The target is large ribosomal subunit protein uL13 from Nardonella.

Target sequence: MLLNKKVIRKWYLLDAENKNLGRISTLISLILQGKNKSEYSSNIDVGDYIVLINAKKIKVTGNKFNNKIYYKHTGYIGNLKKYCFKDIMQKNPKYIIIHSIKGMLPKNKLQNIFIKKLKIFLDSNHTYKNIKFNILDIN

Starting minibinder sequence: GVDLKELLKDFIERVKENRDDDEGLAEAGERFIEEMHKNFGVPDEDAIGIIAVILMEDDPDRWYDDLLEIVEDAIEEARNQ

In silico complex, binder last:
């Protein structure tokens, strides 16, 4: 008989500076799902929270990230000018990071719950000041 | 109102039609940014990030449900400002 038990969630702090996007996305996806926890179940969200800082300093590798979004400058709405993916990672990396992580998460009803536990900040100045963090340090 | 699903599908179709036409892509992107701001209050910088995700995919129809969720989350976030 199952008791009405609360899921205990940890908070992790992860510094994205000079970390590879693919490797960090894999780690984030495991933690958000709770796959690193003994109580993991595919039916129940037991995942933890992640605060990701310095997201604009994340390291992207591979030819697609070096080379290629090419837009022409329209002179309007801040101009959709010539960009590569690295430039967008400097200015607003959130959606590219979320897309990378969504590609590694199961396509189920829990996915949005998982994603909402990820908090992305461009620099080191985050808003979760009263939280005791477990520090994630990956090379 | 504007139907978000039709807006997103229309943008994806314009991207596919203009894959090799930089001016056409710029016009489609400008329209998407304007519609997202006008109809849903999404900041231009967020719309630009969404455009980047769509443009990085060779076949955005394959990812349509994920793209829609990303856009819906951006709208919800803008509404809660």
């Amino acid at each position: 008989m199952l008791l009405n038990k609360k899921v205990i969630r940890k908070w992790y702090l992860l510094d994205a500076e000079n970390k590879n996007l693919g490797r960090i996305s894999t780690l984030i996806s495991l933690i958000l799902q709770g796959k690193n926890k003994s109580e993991y179940s595919s039916n129940i969200d037991v995942g933890d929270y992640i605060v990701l800082i310095n997201a604009k300093k994340i390291k992207v590798t591979g030819n697609k990230f070096n080379n290629k979004i090419y837009y022409k400058h329209t002179g309007y709405i801040g101009n959709l000018k010539k960009y590569c993916f690295k430039d967008i990672m400097q200015k607003n990396p959130k959606y590219i990071i979320i897309h990378s992580i969504k590609g590694m998460l199961p396509k189920n009803k829990l996915q949005n719950i998982f994603i909402k536990k990820l908090k992305i900040f461009l620099d080191s100045n985050h808003t979760y000041k009263n939280i005791k963090f477990n520090i994630l340090d990956i090379n | 109102g504007v139907d978000l699903k039709e807006l997103l599908k229309d943008f994806i179709e314009r991207v596919k039609e203009n894959r090799d036409d930089d001016e056409g892509l710029a016009e489609a992107g400008e329209r998407f940014i304007e519609e997202m701001h006008k109809n849903f209050g999404v900041p231009d910088e967020d719309a630009i990030g969404i455009i980047a995700v769509i443009l990085m995919e060779d076949d955005p129809d394959r990812w349509y449900d994920d793209l829609l969720e990303i856009v819906e989350d951006a709208i919800e976030e803008a509404r809660n400002q």

All structures here are models, and every effect on binding is a computed prediction rather than a measurement.

## Mutant 1: D22E and E45D

In the binder, Asp22 on helix 2 has no stable partner, while Glu45 on helix 3 makes a backbone hydrogen bond with target Asn92. The mutant ranks better and becomes the parent sequence. Glu22 lies against target Tyr71 and forms a salt bridge with Lys82, probably thanks to its extra methylene. Asp45 keeps the Asn92 bond and pairs with target Lys91. Either edit could account for the gain.

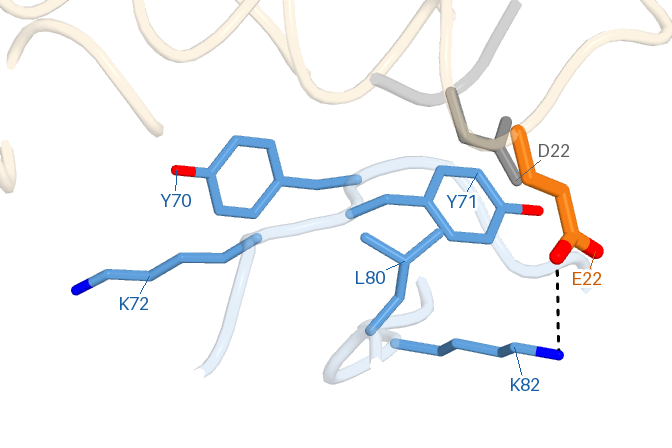
D22E near target Tyr71 and Lys82, with the old side chain gray, the new one orange and target residues blue. Here and below, any dashes link polar atoms that lie close in one sampled model; the text follows the consensus of the predictions, so the two can differ.

## Mutant 2: E22Y and E77V

Both edits remove binder acids: Glu22, which meets target Tyr71 and Lys82, and Glu77 on helix 4, paired with target Lys94. This mutant ranks far worse, and its position on the target is too uncertain to read contacts from. Losing salt bridges at both sites is a plausible cause.

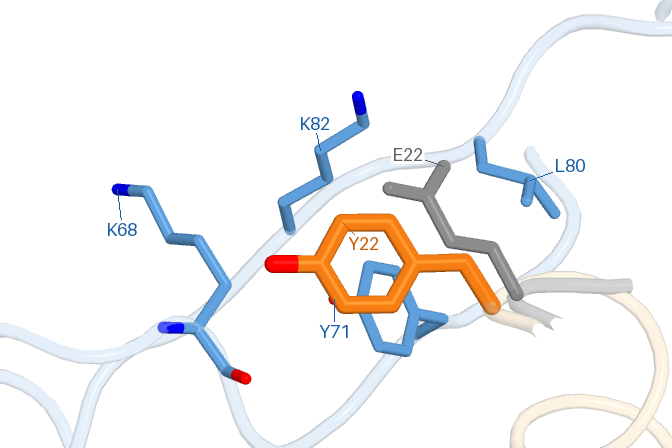
E22Y, overlaid on the parent's pose, near target Tyr71 and Lys82.

## Mutant 3: A26N, E30A and D45Q

Binder Ala26 rests on target Tyr71, Glu30 hydrogen-bonds to the side chain and backbone of target His73, and Asp45 engages target Lys91 and Asn92. The combination ranks worse. Asn26 only grazes the target, Ala30 loses His73, and Gln45 keeps the Asn92 bond without the salt bridge. Binder contacts with target Tyr70 also go, suggesting a general loosening along this strand.

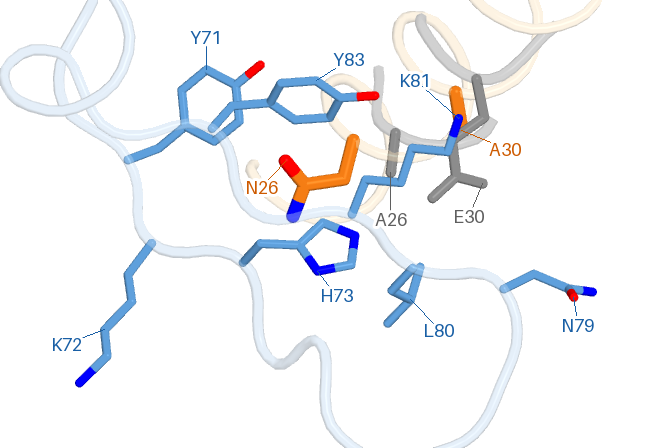
A26N and E30A near target Tyr71, Lys72 and His73.

## Mutant 4: I48F

Ile48, on binder helix 3, sits against target Tyr70. With phenylalanine there, the design ranks worse. The ring contacts target Tyr83, Ile88 and Lys91 instead, and binder Asp73 loses its salt bridge to target Lys116. The branched aliphatic side chain seems the better fit beside Tyr70.

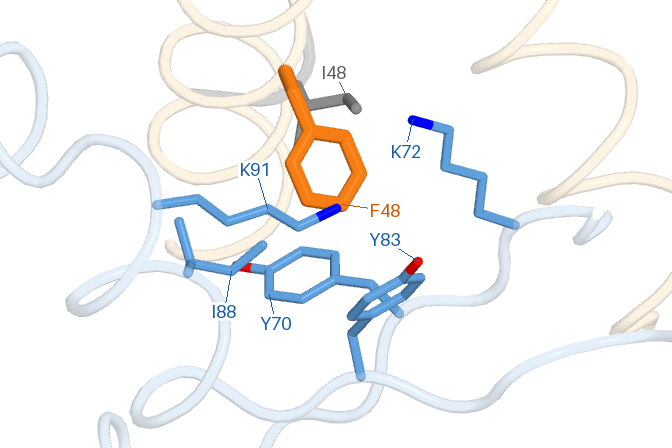
I48F among target Tyr70, Tyr83, Ile88 and Lys91.

## Mutant 5: M56F, D66E and D73L

Met56 on binder helix 3 touches target Phe65, Phe85 and Ile96; on helix 4, Asp66 and Asp73 pair with target Lys107 and Lys116, respectively. Together the edits rank worse. Glu66 keeps its salt bridge and Leu73 finds target Ile98, but Phe56 trades Phe65 and Ile96 for Lys68 and Ile88. Neighboring helix 3 contacts disappear, so the rigid ring may fit poorly, though it is not tested alone.

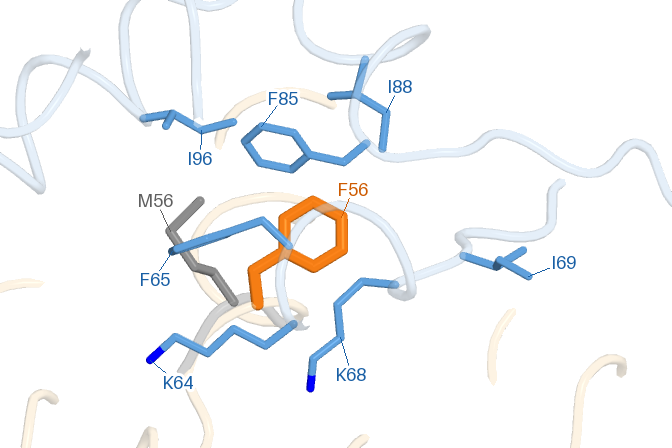
M56F near target Phe65, Lys68, Phe85, Ile88 and Ile96.

## Mutant 6: D73M

This edit replaces only binder Asp73, the partner of target Lys116. It ranks better and is carried forward. Met73 reaches target Ile98 and Ile115, and binder Glu77 gains a hydrogen bond to target Tyr95. Covering these nonpolar side chains is probably worth more than an exposed salt bridge.

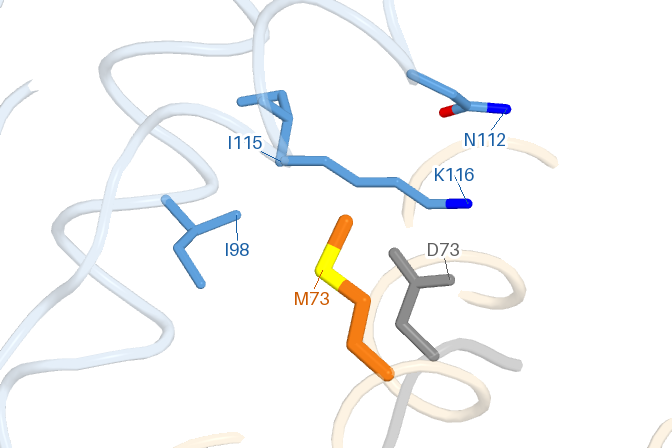
D73M near target Ile98, Ile115 and Lys116.

## Mutant 7: W63D

Trp63, on binder helix 4, makes no lasting contact in the current parent. The ranking is essentially unchanged, and the edit is not kept. Asp63 finds no partner either, which suggests that the position contributes little in this context.

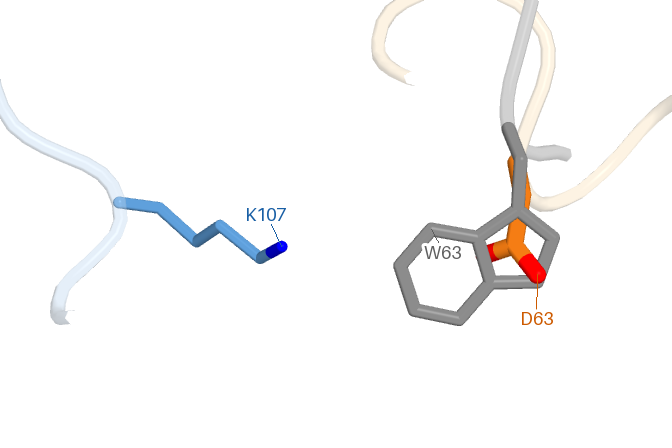
W63D near target Lys107.

## Mutant 8: E69L and I75V

On binder helix 4, Glu69 pairs with target Lys102, while Ile75 has no regular target contact. The pair of edits ranks worse. Leu69 touches target Asn112, and Val75 remains unengaged. That contact may not repay the lost salt bridge here, or the smaller valine may weaken the binder's own packing.

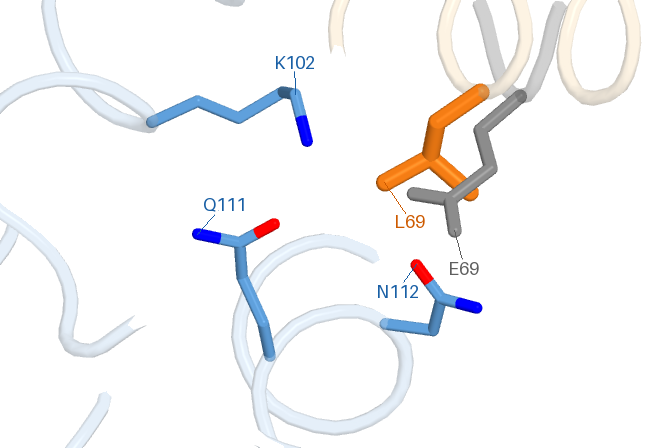
E69L near target Lys102, Gln111 and Asn112.

## Mutant 9: I70L

Binder Ile70, also on helix 4, lies against target Tyr95, His99 and Lys102. Leucine ranks about the same, so the parent stands. Leu70 keeps Tyr95 and exchanges the others for Ile98, while a few contacts elsewhere lapse. This surface apparently accepts either isomer.

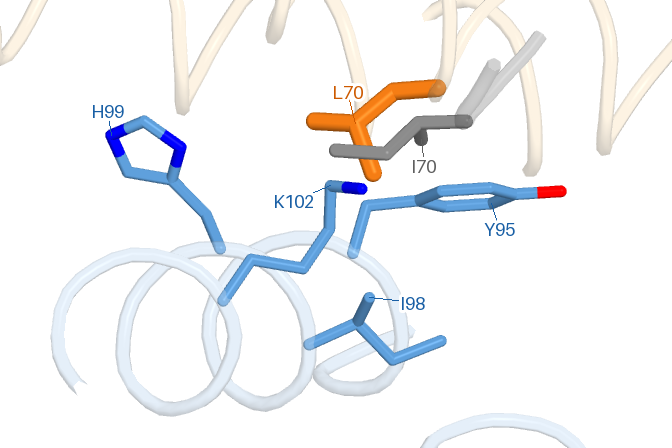
I70L beside target Tyr95, Ile98, His99 and Lys102.

## Mutant 10: E22N and E77Q

Amides replace binder Glu22, which contacts target Tyr71 and Lys82, and Glu77, which contacts target Lys94 and Tyr95. The result ranks far worse. Asn22 hydrogen-bonds to target Lys68 and Tyr71, and Gln77 to Lys94, but both salt bridges are gone and the binder changes position. As with mutant 2, removing both charges looks costly, and neutral hydrogen bonds do not seem to compensate.

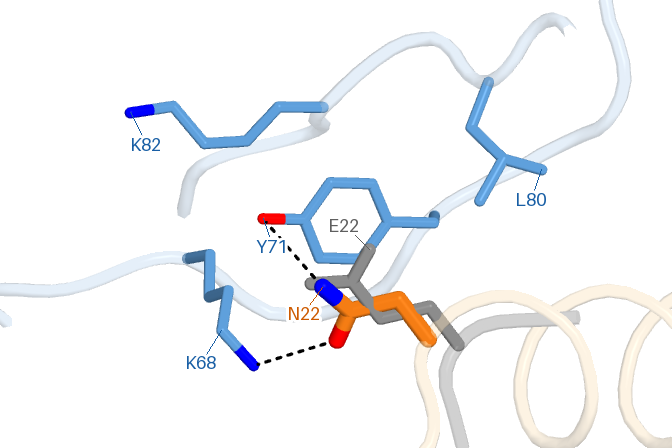
E22N near target Lys68, Tyr71 and Lys82.

## Mutant 11: E23W and A74L

Glu23 on binder helix 2 hydrogen-bonds to target His73, and Ala74 on helix 4 sits against target Tyr95. Enlarging both gives a design that ranks far worse, with no reliable model of the complex. Leucine may crowd Tyr95, or tryptophan may disrupt the His73 contact.

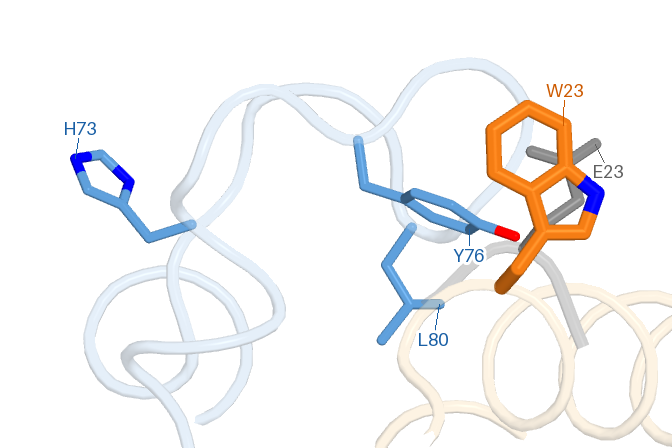
E23W near target His73, Tyr76 and Leu80.

## Mutant 12: W63D, D66F and E69L

On binder helix 4, Trp63 is unengaged, Asp66 pairs with target Lys102 and Lys107, and Glu69 also pairs with Lys102. This mutant ranks better and takes over as the parent sequence. Phe66 lies against target Ile98, His99, Lys102 and Ile115, and Leu69 against Asn112, Ile115 and Lys116. Binder Asp63 and Glu57 now supply the salt bridges to Lys102.

Neither W63D nor E69L came with a gain earlier. Phe66 may complete a hydrophobic patch with Leu69 while the acids take over the lysine, but D66F is not tested alone, so the credit belongs to the set.

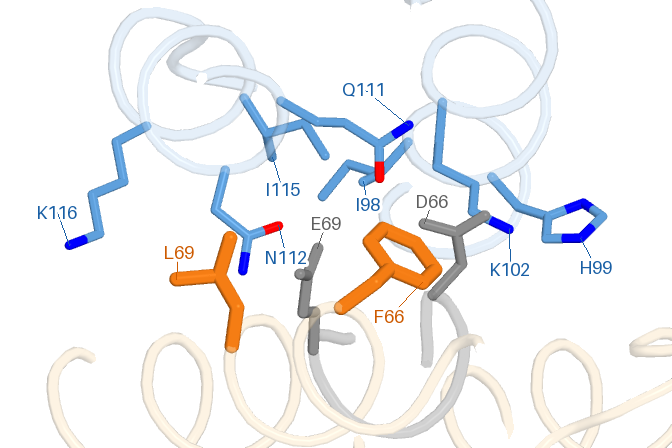
D66F and E69L near target Ile98, His99, Lys102, Asn112, Ile115 and Lys116.

## Mutant 13: E22R and A26H

Binder Glu22 and Ala26 both touch target Tyr71, and Glu22 also pairs with Lys82. The mutant ranks level with the parent, which is retained. The binder settles differently, with Arg22 against target Gly75 and His26 hydrogen-bonded to the backbone of target Tyr76 and Gly78. These contacts appear to offset those lost, so the Lys82 salt bridge is not indispensable.

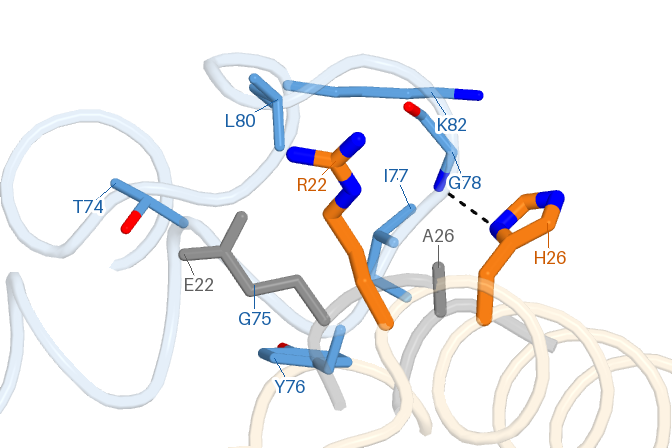
A26H and E22R near target Gly75, Tyr76, Gly78 and Lys82.

## Mutant 14: A74F

Binder Ala74 now only brushes target Tyr95. Phenylalanine here ranks far worse, and the modelled complex is too uncertain to interpret. Together with mutant 11, this suggests that there is little room beside Tyr95: a light contact need not mean a cavity.

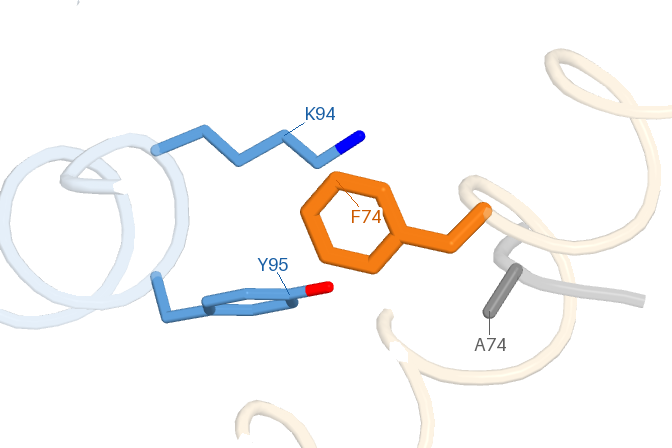
A74F beside target Lys94 and Tyr95.

## Mutant 15: E27R, E30R and L55W

On binder helix 2, Glu27 grazes target His73 and Glu30 hydrogen-bonds to it; Leu55 on helix 3 lightly touches target Ile69 and Tyr70. The triple mutant ranks worse. Arg27 has no stable partner, while Arg30 and Trp55 only skim target Asn79 and Lys72, respectively. The binder moves, losing contacts with target Tyr70 and Tyr71. The lost His73 bonds, added positive charge on a lysine-rich surface and tryptophan's bulk could all contribute.

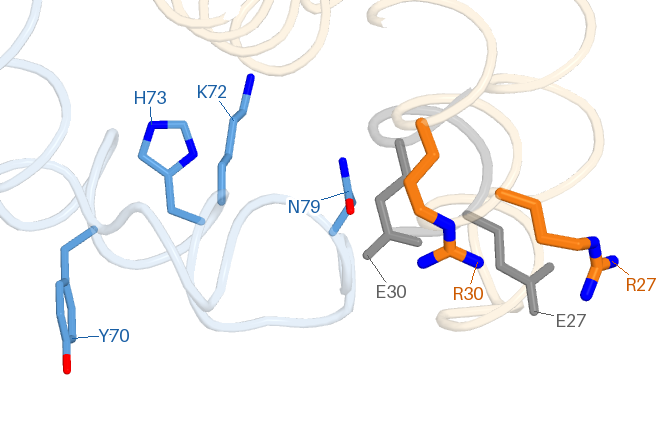
E30R and E27R near target Lys72, His73 and Asn79.

## Mutant 16: A26M and I70V

Binder Ala26 contacts target Tyr71, and Ile70 contacts target Tyr95. This design ranks worse than the parent. Val70 keeps Tyr95, but Met26 reaches target Leu80 and the binder is displaced. Despite new contacts elsewhere, binder Glu22 loses Tyr71 and Lys82, and Glu30 loses the His73 backbone. Methionine may unseat helix 2 without the compensation seen in mutant 13, although valine could also contribute.

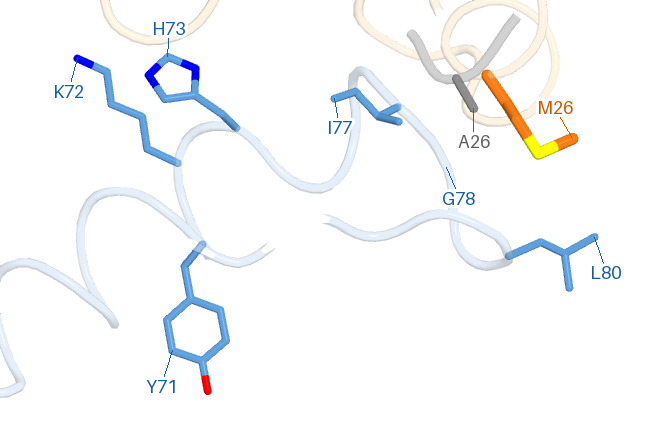
A26M near target Tyr71, His73 and Leu80.

## The resulting design and the target's preferences

The best design is mutant 12, carrying D22E, E45D, W63D, D66F, E69L and D73M. It ranks far better than the start, and its interface is predicted with confidence.

Final sequence: GVDLKELLKDFIERVKENRDDEEGLAEAGERFIEEMHKNFGVPDDDAIGIIAVILMEDDPDRDYDFLLLIVEMAIEEARNQ

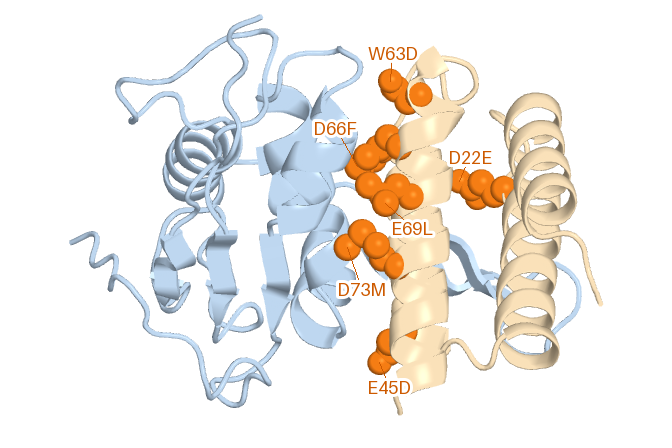
The whole final complex, with the target pale blue, the binder pale orange and side chains that differ from the start as orange spheres.

The predictions favor a hydrophobic center bordered by acids. On the target's helices, Tyr95, Ile98, His99 and Ile115 suit nonpolar binder residues: Ile50, Val53, Met56, Phe66, Leu69, and isoleucine or leucine at 70. Methionine is preferred to aspartate at binder position 73, although its contacts are not evident in the final model. Target Lys94 pairs with binder Glu77, and Lys102 with Glu57 and Asp63, while binder Asp46 hydrogen-bonds to target Asn92 and Tyr95.

Along the target's strands, the models favor binder Ile48 and Ile51 against Tyr70, Leu25 and Ala26 against Tyr71, Glu22 beside Lys82, and Glu23 and Glu30 hydrogen-bonded to His73, though mutant 13 shows a comparable alternative for helix 2. They disfavor bulk at binder position 74, phenylalanine at 48, removing the charges at 22 and 77 together, and combinations that sacrifice Glu30. Trading a salt bridge for a hydrophobic residue looks most promising where the new side chain reaches target Ile98 or Ile115.